# Nanobody design against an Actinomycetes helix-turn-helix transcriptional regulator

Target sequence: MGDLERRRLREAGELRVLAHPLRIRIVQVLHELGSATATEVAEKVDESPANCSWHLRQLAKHGFVEETGERKGRQRPWRPVNAFLEWGRPDEAGDVAAAGDELNSALLEHEVGGLRSWLAWRRTDPPEWQDAADFTQCVTWMTADELAEANAEIQRVLMRYQGRTADPGGRPEGVRRVRMFAWAVPAAPTTRAERTTRAERTTRAERTTRAERTTRAESP

Starting nanobody (VHH): EVQVVESGGGLVQPGGSLRLSCAASGFDFGTDLKNLGWYRQAPGNQHERVAIILSSGSTFYPDSVKGRFTISRDNAKNTGYLQMNSLKSEDTAVYYCATGLKGFSLYPGPYWGQGTQVTVSS

This is the structural model for those sequences.
Amino acid sequence: MGDLERRRLREAGELRVLAHPLRIRIVQVLHELGSATATEVAEKVDESPANCSWHLRQLAKHGFVEETGERKGRQRPWRPVNAFLEWGRPDEAGDVAAAGDELNSALLEHEVGGLRSWLAWRRTDPPEWQDAADFTQCVTWMTADELAEANAEIQRVLMRYQGRTADPGGRPEGVRRVRMFAWAVPAAPTTRAERTTRAERTTRAERTTRAERTTRAESP
Amino acid sequence: EVQVVESGGGLVQPGGSLRLSCAASGFDFGTDLKNLGWYRQAPGNQHERVAIILSSGSTFYPDSVKGRFTISRDNAKNTGYLQMNSLKSEDTAVYYCATGLKGFSLYPGPYWGQGTQVTVSS
């Protein structure tokens, strides 16, 4: 079914190498081009070739990119190491957890930047692509179990066409690279959560078994 | 490293039962599991989720199988199960187990196993 290796990022250094805005863009450019020299990457990210080369070497030190064996002029092209990356397990703490938060923040800014870009140029697309694209927001009331079930379904939708990444020959006519992003998270706790039943408000010992809403409100 | 392997499929008569197993390695159900789902794909169709069990223990089923299928897990054995009763010919499909792990990921999606064939035929 899936051919990609899973890679759990367990060390703060790995997370911080990836948690850099320029390095995220460099990795994205390599995925888009398949492979590229430091000079070609530099053109795409509007940076010096020397600076991009330095960043590529930092990524390579932690296994996120690798040089290819073939030369292109005086340079060997780079390519991304293709893996599912995982991090942020609940039992992570200390500097590893902090580095994971930095990576989350950097990825969020990268994805928001992509959405802003699309909003700026979307009207130049062909009509069928304008009609197919969507930007939707929903705010509603759910239990934790309902939210968890909804997120599992969203993940299934995101993965529906993943097999096409590994099978260019099986792609239908007319395909185009599409970015899909989703998140469904609780809103910040409200006074309504604090005004639940009197039994819950008067039974402090029982709050410790659940990690109260106050504890959840203090989480990032 | 992280793997799931389905087993327990086979040929069965309508009205019969099968129990599918999903053996997991490379992670721990008790501490790492976010959810475990069973999916099926019949020829010419898209994948359909037929059961999911969450870390809370809560389960969800579509109407097409509700009351006939039961998902469960055994954390000590790192194994999930799908009990399928009162099987019908339309249940014929390849069945896949998929897991979601706690934490964040790039390229979201559980690993799927190879699948196990279930054939309901007279």
């Amino acid at each position: 079914m899936g051919d990609l290796e899973r890679r759990r990022l367990r060390e703060a250094g790995e997370l911080r190498v990836l948690a850099h805005p320029l390095r995220i863009r460099i990795v994205q450019v390599l995925h888009e081009l398949g492979s590229a020299t430091a000079t070609e990457v530099a053109e795409k990210v509007d940076e010096s070739p020397a600076n991009c080369s330095w960043h590529l070497r930092q990524l390579a030190k932690h296994g996120f990119v690798e040089e290819t064996g073939e030369r292109k002029g005086r340079q060997r092209p780079w390519r991304p190491v293709n893996a599912f990356l995982e991090w942020g397990r609940p039992d992570e703490a200390g500097d590893v957890a902090a580095a994971g938060d930095e990576l989350n923040s950097a990825l969020l800014e990268h994805e928001v930047g992509g959405l802003r870009s699309w909003l700026a140029w979307r009207r130049t697309d062909p009509p069928e692509w304008q009609d197919a694209a969507d930007f939707t927001q929903c705010v509603t009331w759910m239990t934790a179990d309902e939210l968890a079930e909804a997120n599992a379904e969203i993940q299934r939708v995101l993965m529906r066409y993943q097999g096409r990444t590994a099978d260019p020959g099986g792609r239908p006519e007319g395909v185009r690279r599409v970015r899909m992003f989703a998140w469904a998270v609780p809103a910040a706790p409200t006074t309504r959560a604090e005004r639940t039943t009197r039994a819950e408000r008067t039974t402090r010992a029982e709050r410790t078994t659940r990690a109260e809403r106050t504890t959840r409100a203090e989480s990032p | 490293e992280v793997q799931v392997v389905e087993s327990g499929g086979g040929l069965v008569q309508p009205g019969g039962s099968l129990r599918l197993s999903c053996a997991a390695s490379g992670f721990d159900f008790g501490t790492d599991l976010k959810n475990l789902g069973w999916y099926r794909q019949a020829p010419g169709n898209q994948h359909e989720r037929v059961a999911i069990i969450l870390s809370s223990g809560s389960t969800f089923y579509p109407d097409s199988v509700k009351g006939r299928f039961t998902i469960s897990r055994d954390n000590a054995k790192n194994t999930g199960y799908l009990q399928m009763n009162s099987l019908k010919s339309e249940d014929t499909a390849v069945y896949y187990c998929a897991t979601g792990l706690k934490g964040f990921s790039l390229y979201p999606g559980p690993y799927w196993g190879q699948g196990t064939q279930v054939t309901v035929s007279s």

The site on the regulator combined strands and helices. The binder's CDR3 paired its backbone with target strand residues L85 and W87, and also reached target R6, H31 and the loop around R89. CDR2 and the framework faced the target helix bearing D145, E149, E153 and R156.

All structures and outcomes described here were model predictions, not experimental results. Numbering is sequential along each chain and follows no antibody scheme. Each trial made replacements in the parent, the best binder design up to that point, and was compared with it.

Trial 1. G100→R in CDR3 was predicted to be tolerated, ranking about level with the parent. The glycine had no consistent contact with the target, whereas the arginine lay against target Q155 and hydrogen-bonded to it. A long hydrogen-bond donor suits a glutamine amide, but the new contact brought no evident advantage, and the starting design remained the parent.

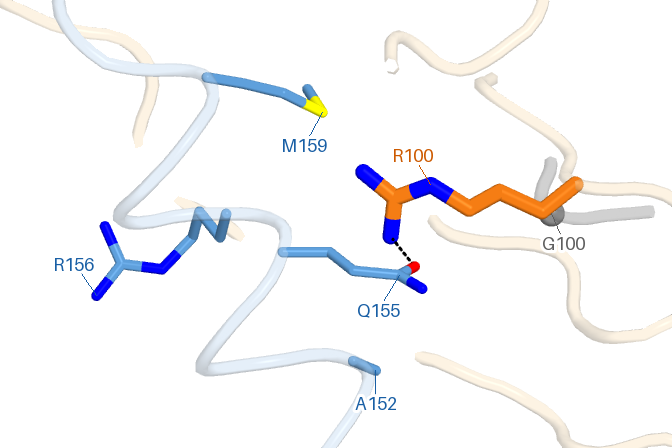
G100→R, with the old residue in gray, the new side chain in orange and target A152, Q155, R156 and M159 in blue. Throughout, dashed lines are the polar contacts of just the one model drawn; a bond that most other predictions lack is treated as absent in the text.

Trial 2. G103→D in CDR3 ranked worse and was dropped. The glycine had only grazed target W87, G88 and R89, and the aspartate could not be placed reliably. The loop may have needed glycine's small size or backbone freedom beside the target strand, although there were no new contacts to confirm this.

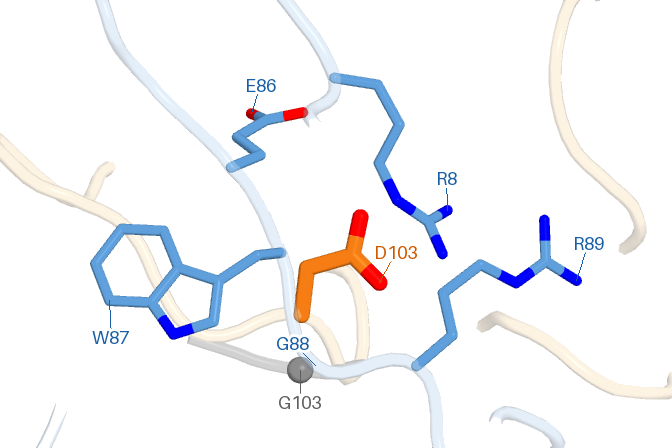
G103→D beside target R8, E86, W87, G88 and R89.

Trial 3. F104→S/Y107→G, both in CDR3, left the ranking essentially unchanged, and the parent stayed. Serine kept the backbone hydrogen bond and packing with target W87 but lost phenylalanine's contacts with target G88 and N104. Glycine gave up tyrosine's contact with target H31 and only brushed target F84 and M159. Elsewhere, binder G109 and P110 gained backbone hydrogen bonds to target R6. The preserved strand pairing and these new bonds may have offset the loss of both rings.

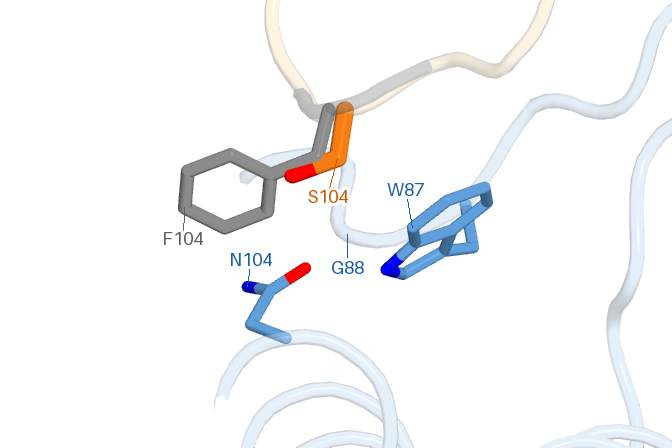
F104→S with target W87, G88 and N104.

Trial 4. L54→F/P110→K, in CDR2 and CDR3 respectively, ranked about the same as the parent and was not kept. Leucine had rested on target D145 and A148, while the larger phenylalanine lay further along the helix, on A148, E149 and A152. Lysine formed a backbone hydrogen bond to target R6, where proline had made no lasting contact. Losses elsewhere, including binder Y39 against target R156, may have balanced these gains.

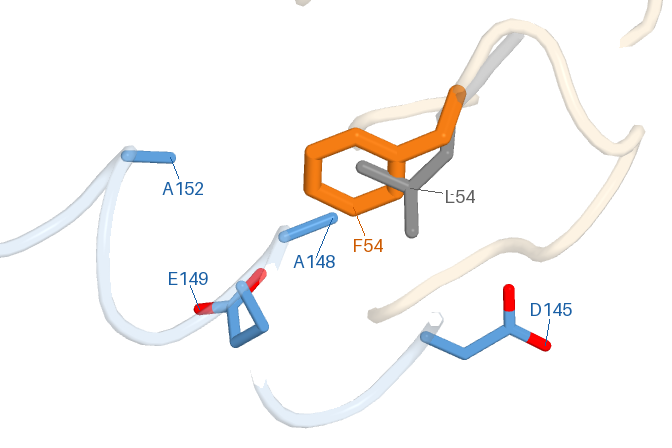
L54→F against target D145, A148, E149 and A152.

Trial 5. L54→H/L101→K, in CDR2 and CDR3, was predicted to be damaging and was discarded. Binder L54 had touched target D145 and A148, and binder L101 had leaned on target R6. Neither new residue had a dependable modelled position. Lysine near an arginine could have been repelled, but the effects of the two replacements could not be separated.

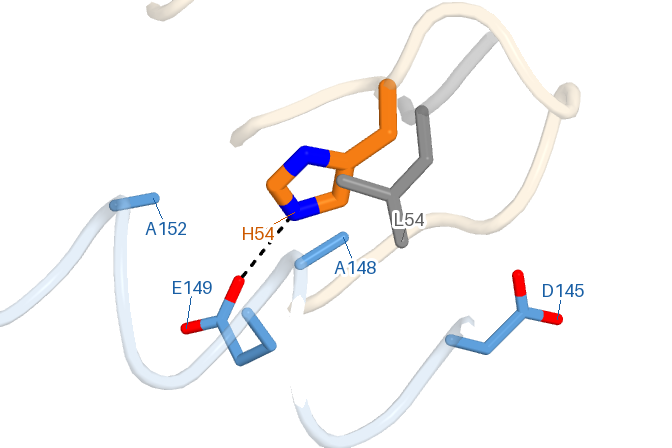
L54→H near target D145, A148, E149 and A152.

Trial 6. With S56→R in CDR2, the design ranked worse, so the parent stood. Serine had hydrogen-bonded to target D145, and the arginine's placement was uncertain. Although arginine complements aspartate in charge, it was perhaps too long for a spot where a short hydroxyl side chain already reached its partner.

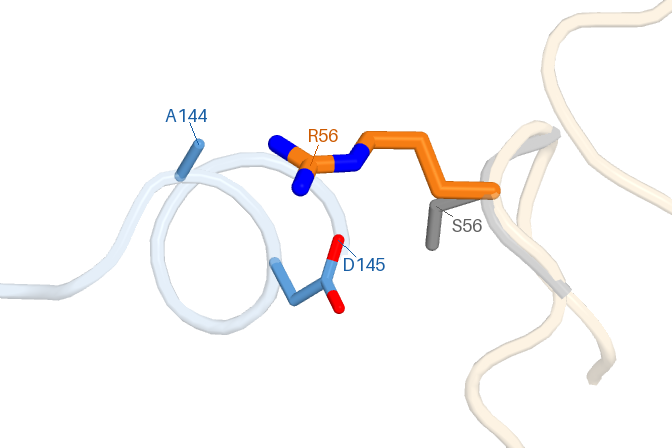
S56→R next to target A144 and D145.

Trial 7. G109→A in CDR3 ranked better and gave the new parent. Glycine had made only glancing contact with target M159, whereas alanine sat against target F84 and formed a backbone hydrogen bond to target R6. Binder Y111 also gained a hydrogen bond to target E86, while binder V2 lost contact with target R6. The methyl group plausibly added nonpolar packing and steadied the loop against the strands.

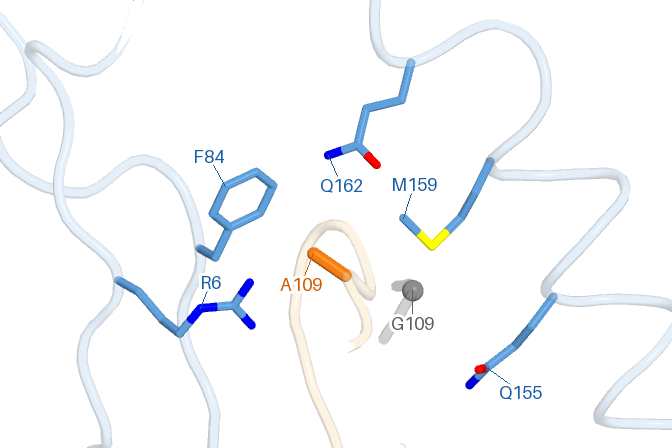
G109→A among target R6, F84, Q155, M159 and Q162.

Trial 8. The CDR3 pair G100→R/L106→W was predicted to be advantageous, and both replacements were carried forward. Arginine again hydrogen-bonded to target Q155, which glycine had not engaged. Tryptophan retained leucine's backbone bond to target L85 and its packing with L85 and W87, and extended to target L18, I24, V27, Q28 and L107. Because the arginine alone had made little difference in trial 1, the indole filling this largely hydrophobic pocket was the likelier cause. That earlier parent differed, however, and tryptophan was never tried alone.

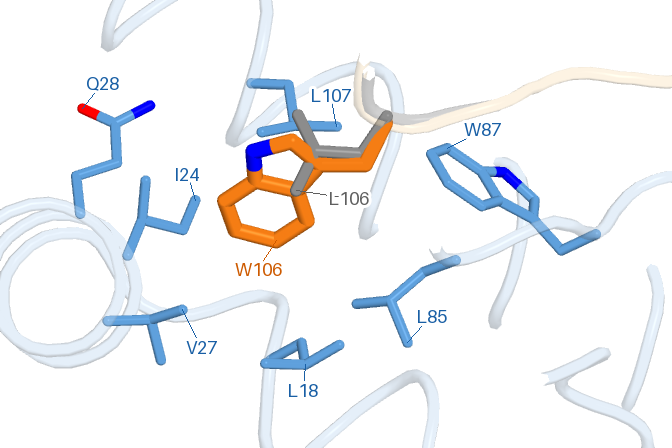
L106→W with target L18, I24, V27, Q28, L85, W87 and L107.

Trial 9. P110→V in CDR3 ranked better and was adopted into the parent. Valine kept proline's contact with target M159, although the backbone hydrogen bonds from binder positions 109 and 110 to target R6 disappeared. In exchange, binder L101, A109 and Y111 gained packing against target R8, E86 and F84, respectively. Removing the proline ring may have let the loop settle while leaving a nonpolar group beside the methionine.

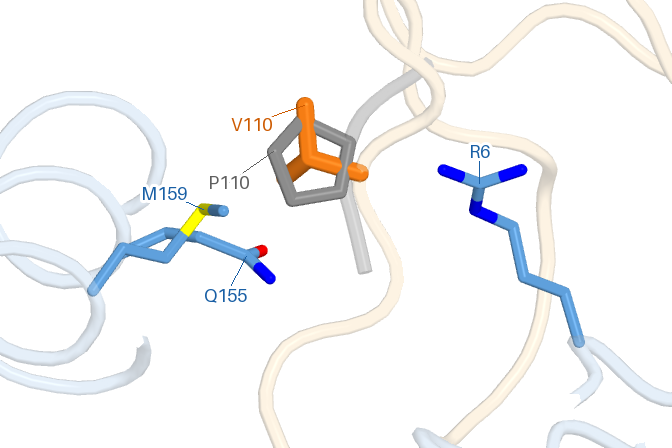
P110→V beside target R6, Q155 and M159.

Trial 10. F60→I/Y107→N, in CDR2 and CDR3, ranked worse and was set aside. Isoleucine kept phenylalanine's contact with target E149 but not with D145. Asparagine stayed against target F84 and hydrogen-bonded to the backbone of target A83, but lacked tyrosine's reach to target H31. Binder R49 also lost its salt bridge to target E149 and came close to the like-charged target R156. Reduced packing and poorer charge pairing could both have contributed, and neither replacement could be singled out.

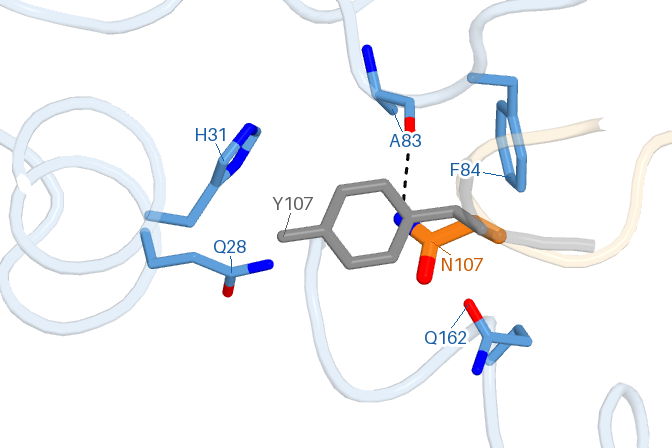
Y107→N with target Q28, H31, A83, F84 and Q162.

Trial 11. The replacement P108→H in CDR3 was predicted to be damaging and was not retained. Proline had nestled against target Q155, L158, M159 and Q162. Histidine kept the last two, hydrogen-bonded to Q162 and touched target F84, but left Q155 and L158. Binder W112 also came away from target M159. The added hydrogen bond apparently did not compensate for losing the compact ring's fit against the helix.

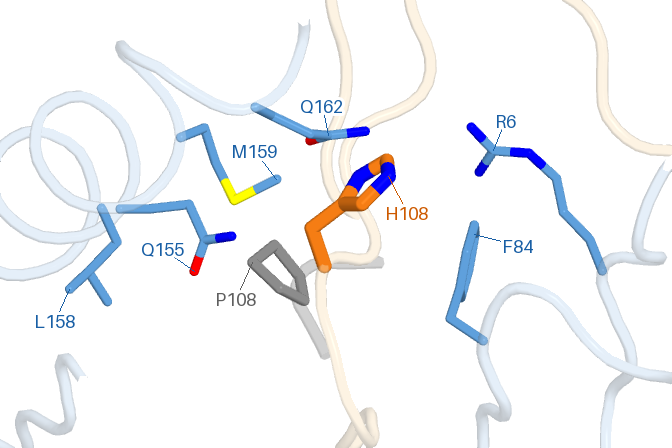
P108→H among target R6, F84, Q155, L158, M159 and Q162.

Trial 12. A design carrying L54→Y/A109→V, in CDR2 and CDR3, ranked worse than the parent and went no further. Tyrosine exchanged leucine's contact with target D145 for E149 and A152, kept A148 and hydrogen-bonded to E149. Valine retained alanine's contact with target E86 but lost F84, and binder Y107 lost target H31. Since an aromatic residue at 54 had been tolerated in trial 4, crowding by the branched valine was a plausible cause, though neither replacement was isolated.

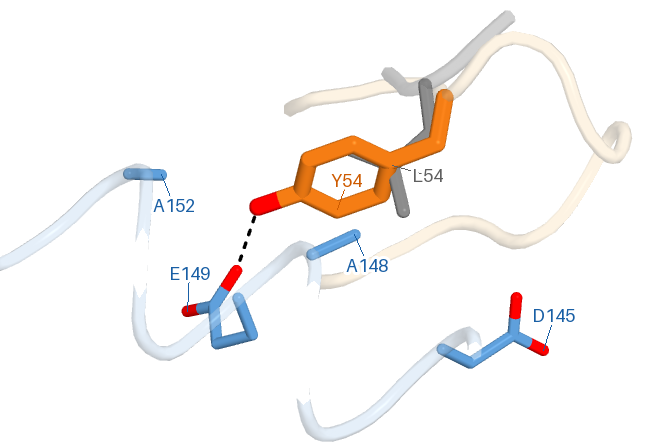
L54→Y against target D145, A148, E149 and A152.

Trial 13. L33→I in CDR1 was predicted to be tolerated, with no real change in rank, and the parent was kept. Neither isomer made sustained contact with the target, consistent with a conservative exchange outside the interface. Binder R49 lost its packing against target E153 at no apparent cost.

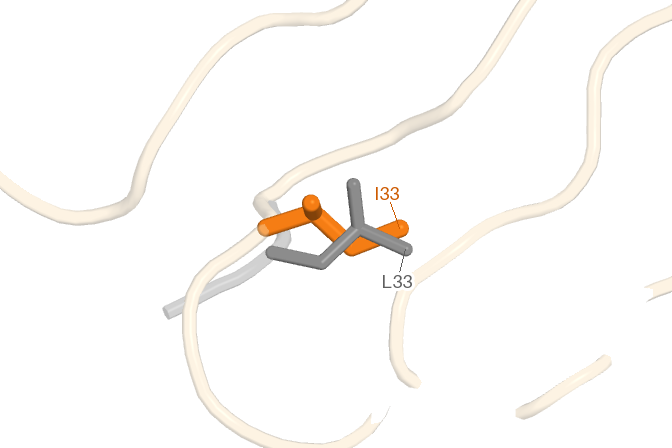
L33→I, with no target residue near enough to be drawn.

Trial 14. P108→A in CDR3 ranked worse, leaving the parent in place. Of proline's contacts with target Q155, L158, M159 and Q162, alanine preserved only M159. As in trial 11, binder L101 lost target R8 and binder W112 lost target M159. With both a larger and a smaller residue ranking worse, proline's shape and backbone restraint probably mattered more than size alone.

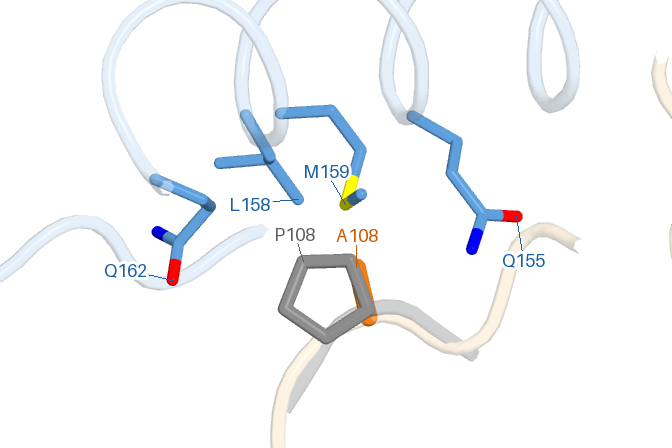
P108→A beside target Q155, L158, M159 and Q162.

The best design overall came from trial 9 and carried G100→R/L106→W/A at 109 in place of glycine/P110→V, all in CDR3. It ranked far better than the starting design, and its interface was predicted with moderate confidence.

Final nanobody: EVQVVESGGGLVQPGGSLRLSCAASGFDFGTDLKNLGWYRQAPGNQHERVAIILSSGSTFYPDSVKGRFTISRDNAKNTGYLQMNSLKSEDTAVYYCATRLKGFSWYPAVYWGQGTQVTVSS

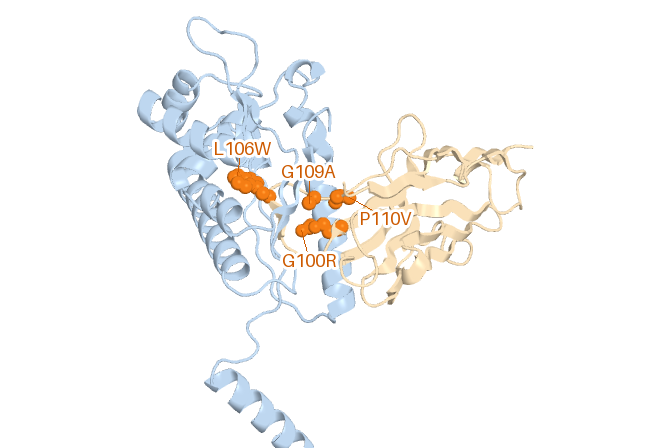
The final complex, with the target in pale blue, the binder in pale orange and side chains that differ from the start as orange spheres.

The predictions favored a CDR3 that paired its backbone at 104 and 106 with target W87 and L85 and supplied well-fitted nonpolar side chains nearby. These were tryptophan at 106 in the hydrophobic pocket, proline at 108 against the helix, alanine at 109 beside target F84, and valine at 110 on target M159. Binder Y111 added a hydrogen bond to target E86. Arginine at 100 reached target Q155 but gave no advantage alone, and the rings at 104 and 107 were jointly dispensable in the starting design.

Along the acidic stretch of the target helix, the favored design kept short hydrogen-bonding serines at 56 and 58, nonpolar packing from binder L54 and F60, and salt bridges from binder R49 to target E149 and E153. The predictions disfavored aspartate in place of glycine at 103, arginine at 56, and histidine or alanine at 108, as well as the pairs L54→H/L101→K, F60→I/Y107→N and L54→Y/A109→V.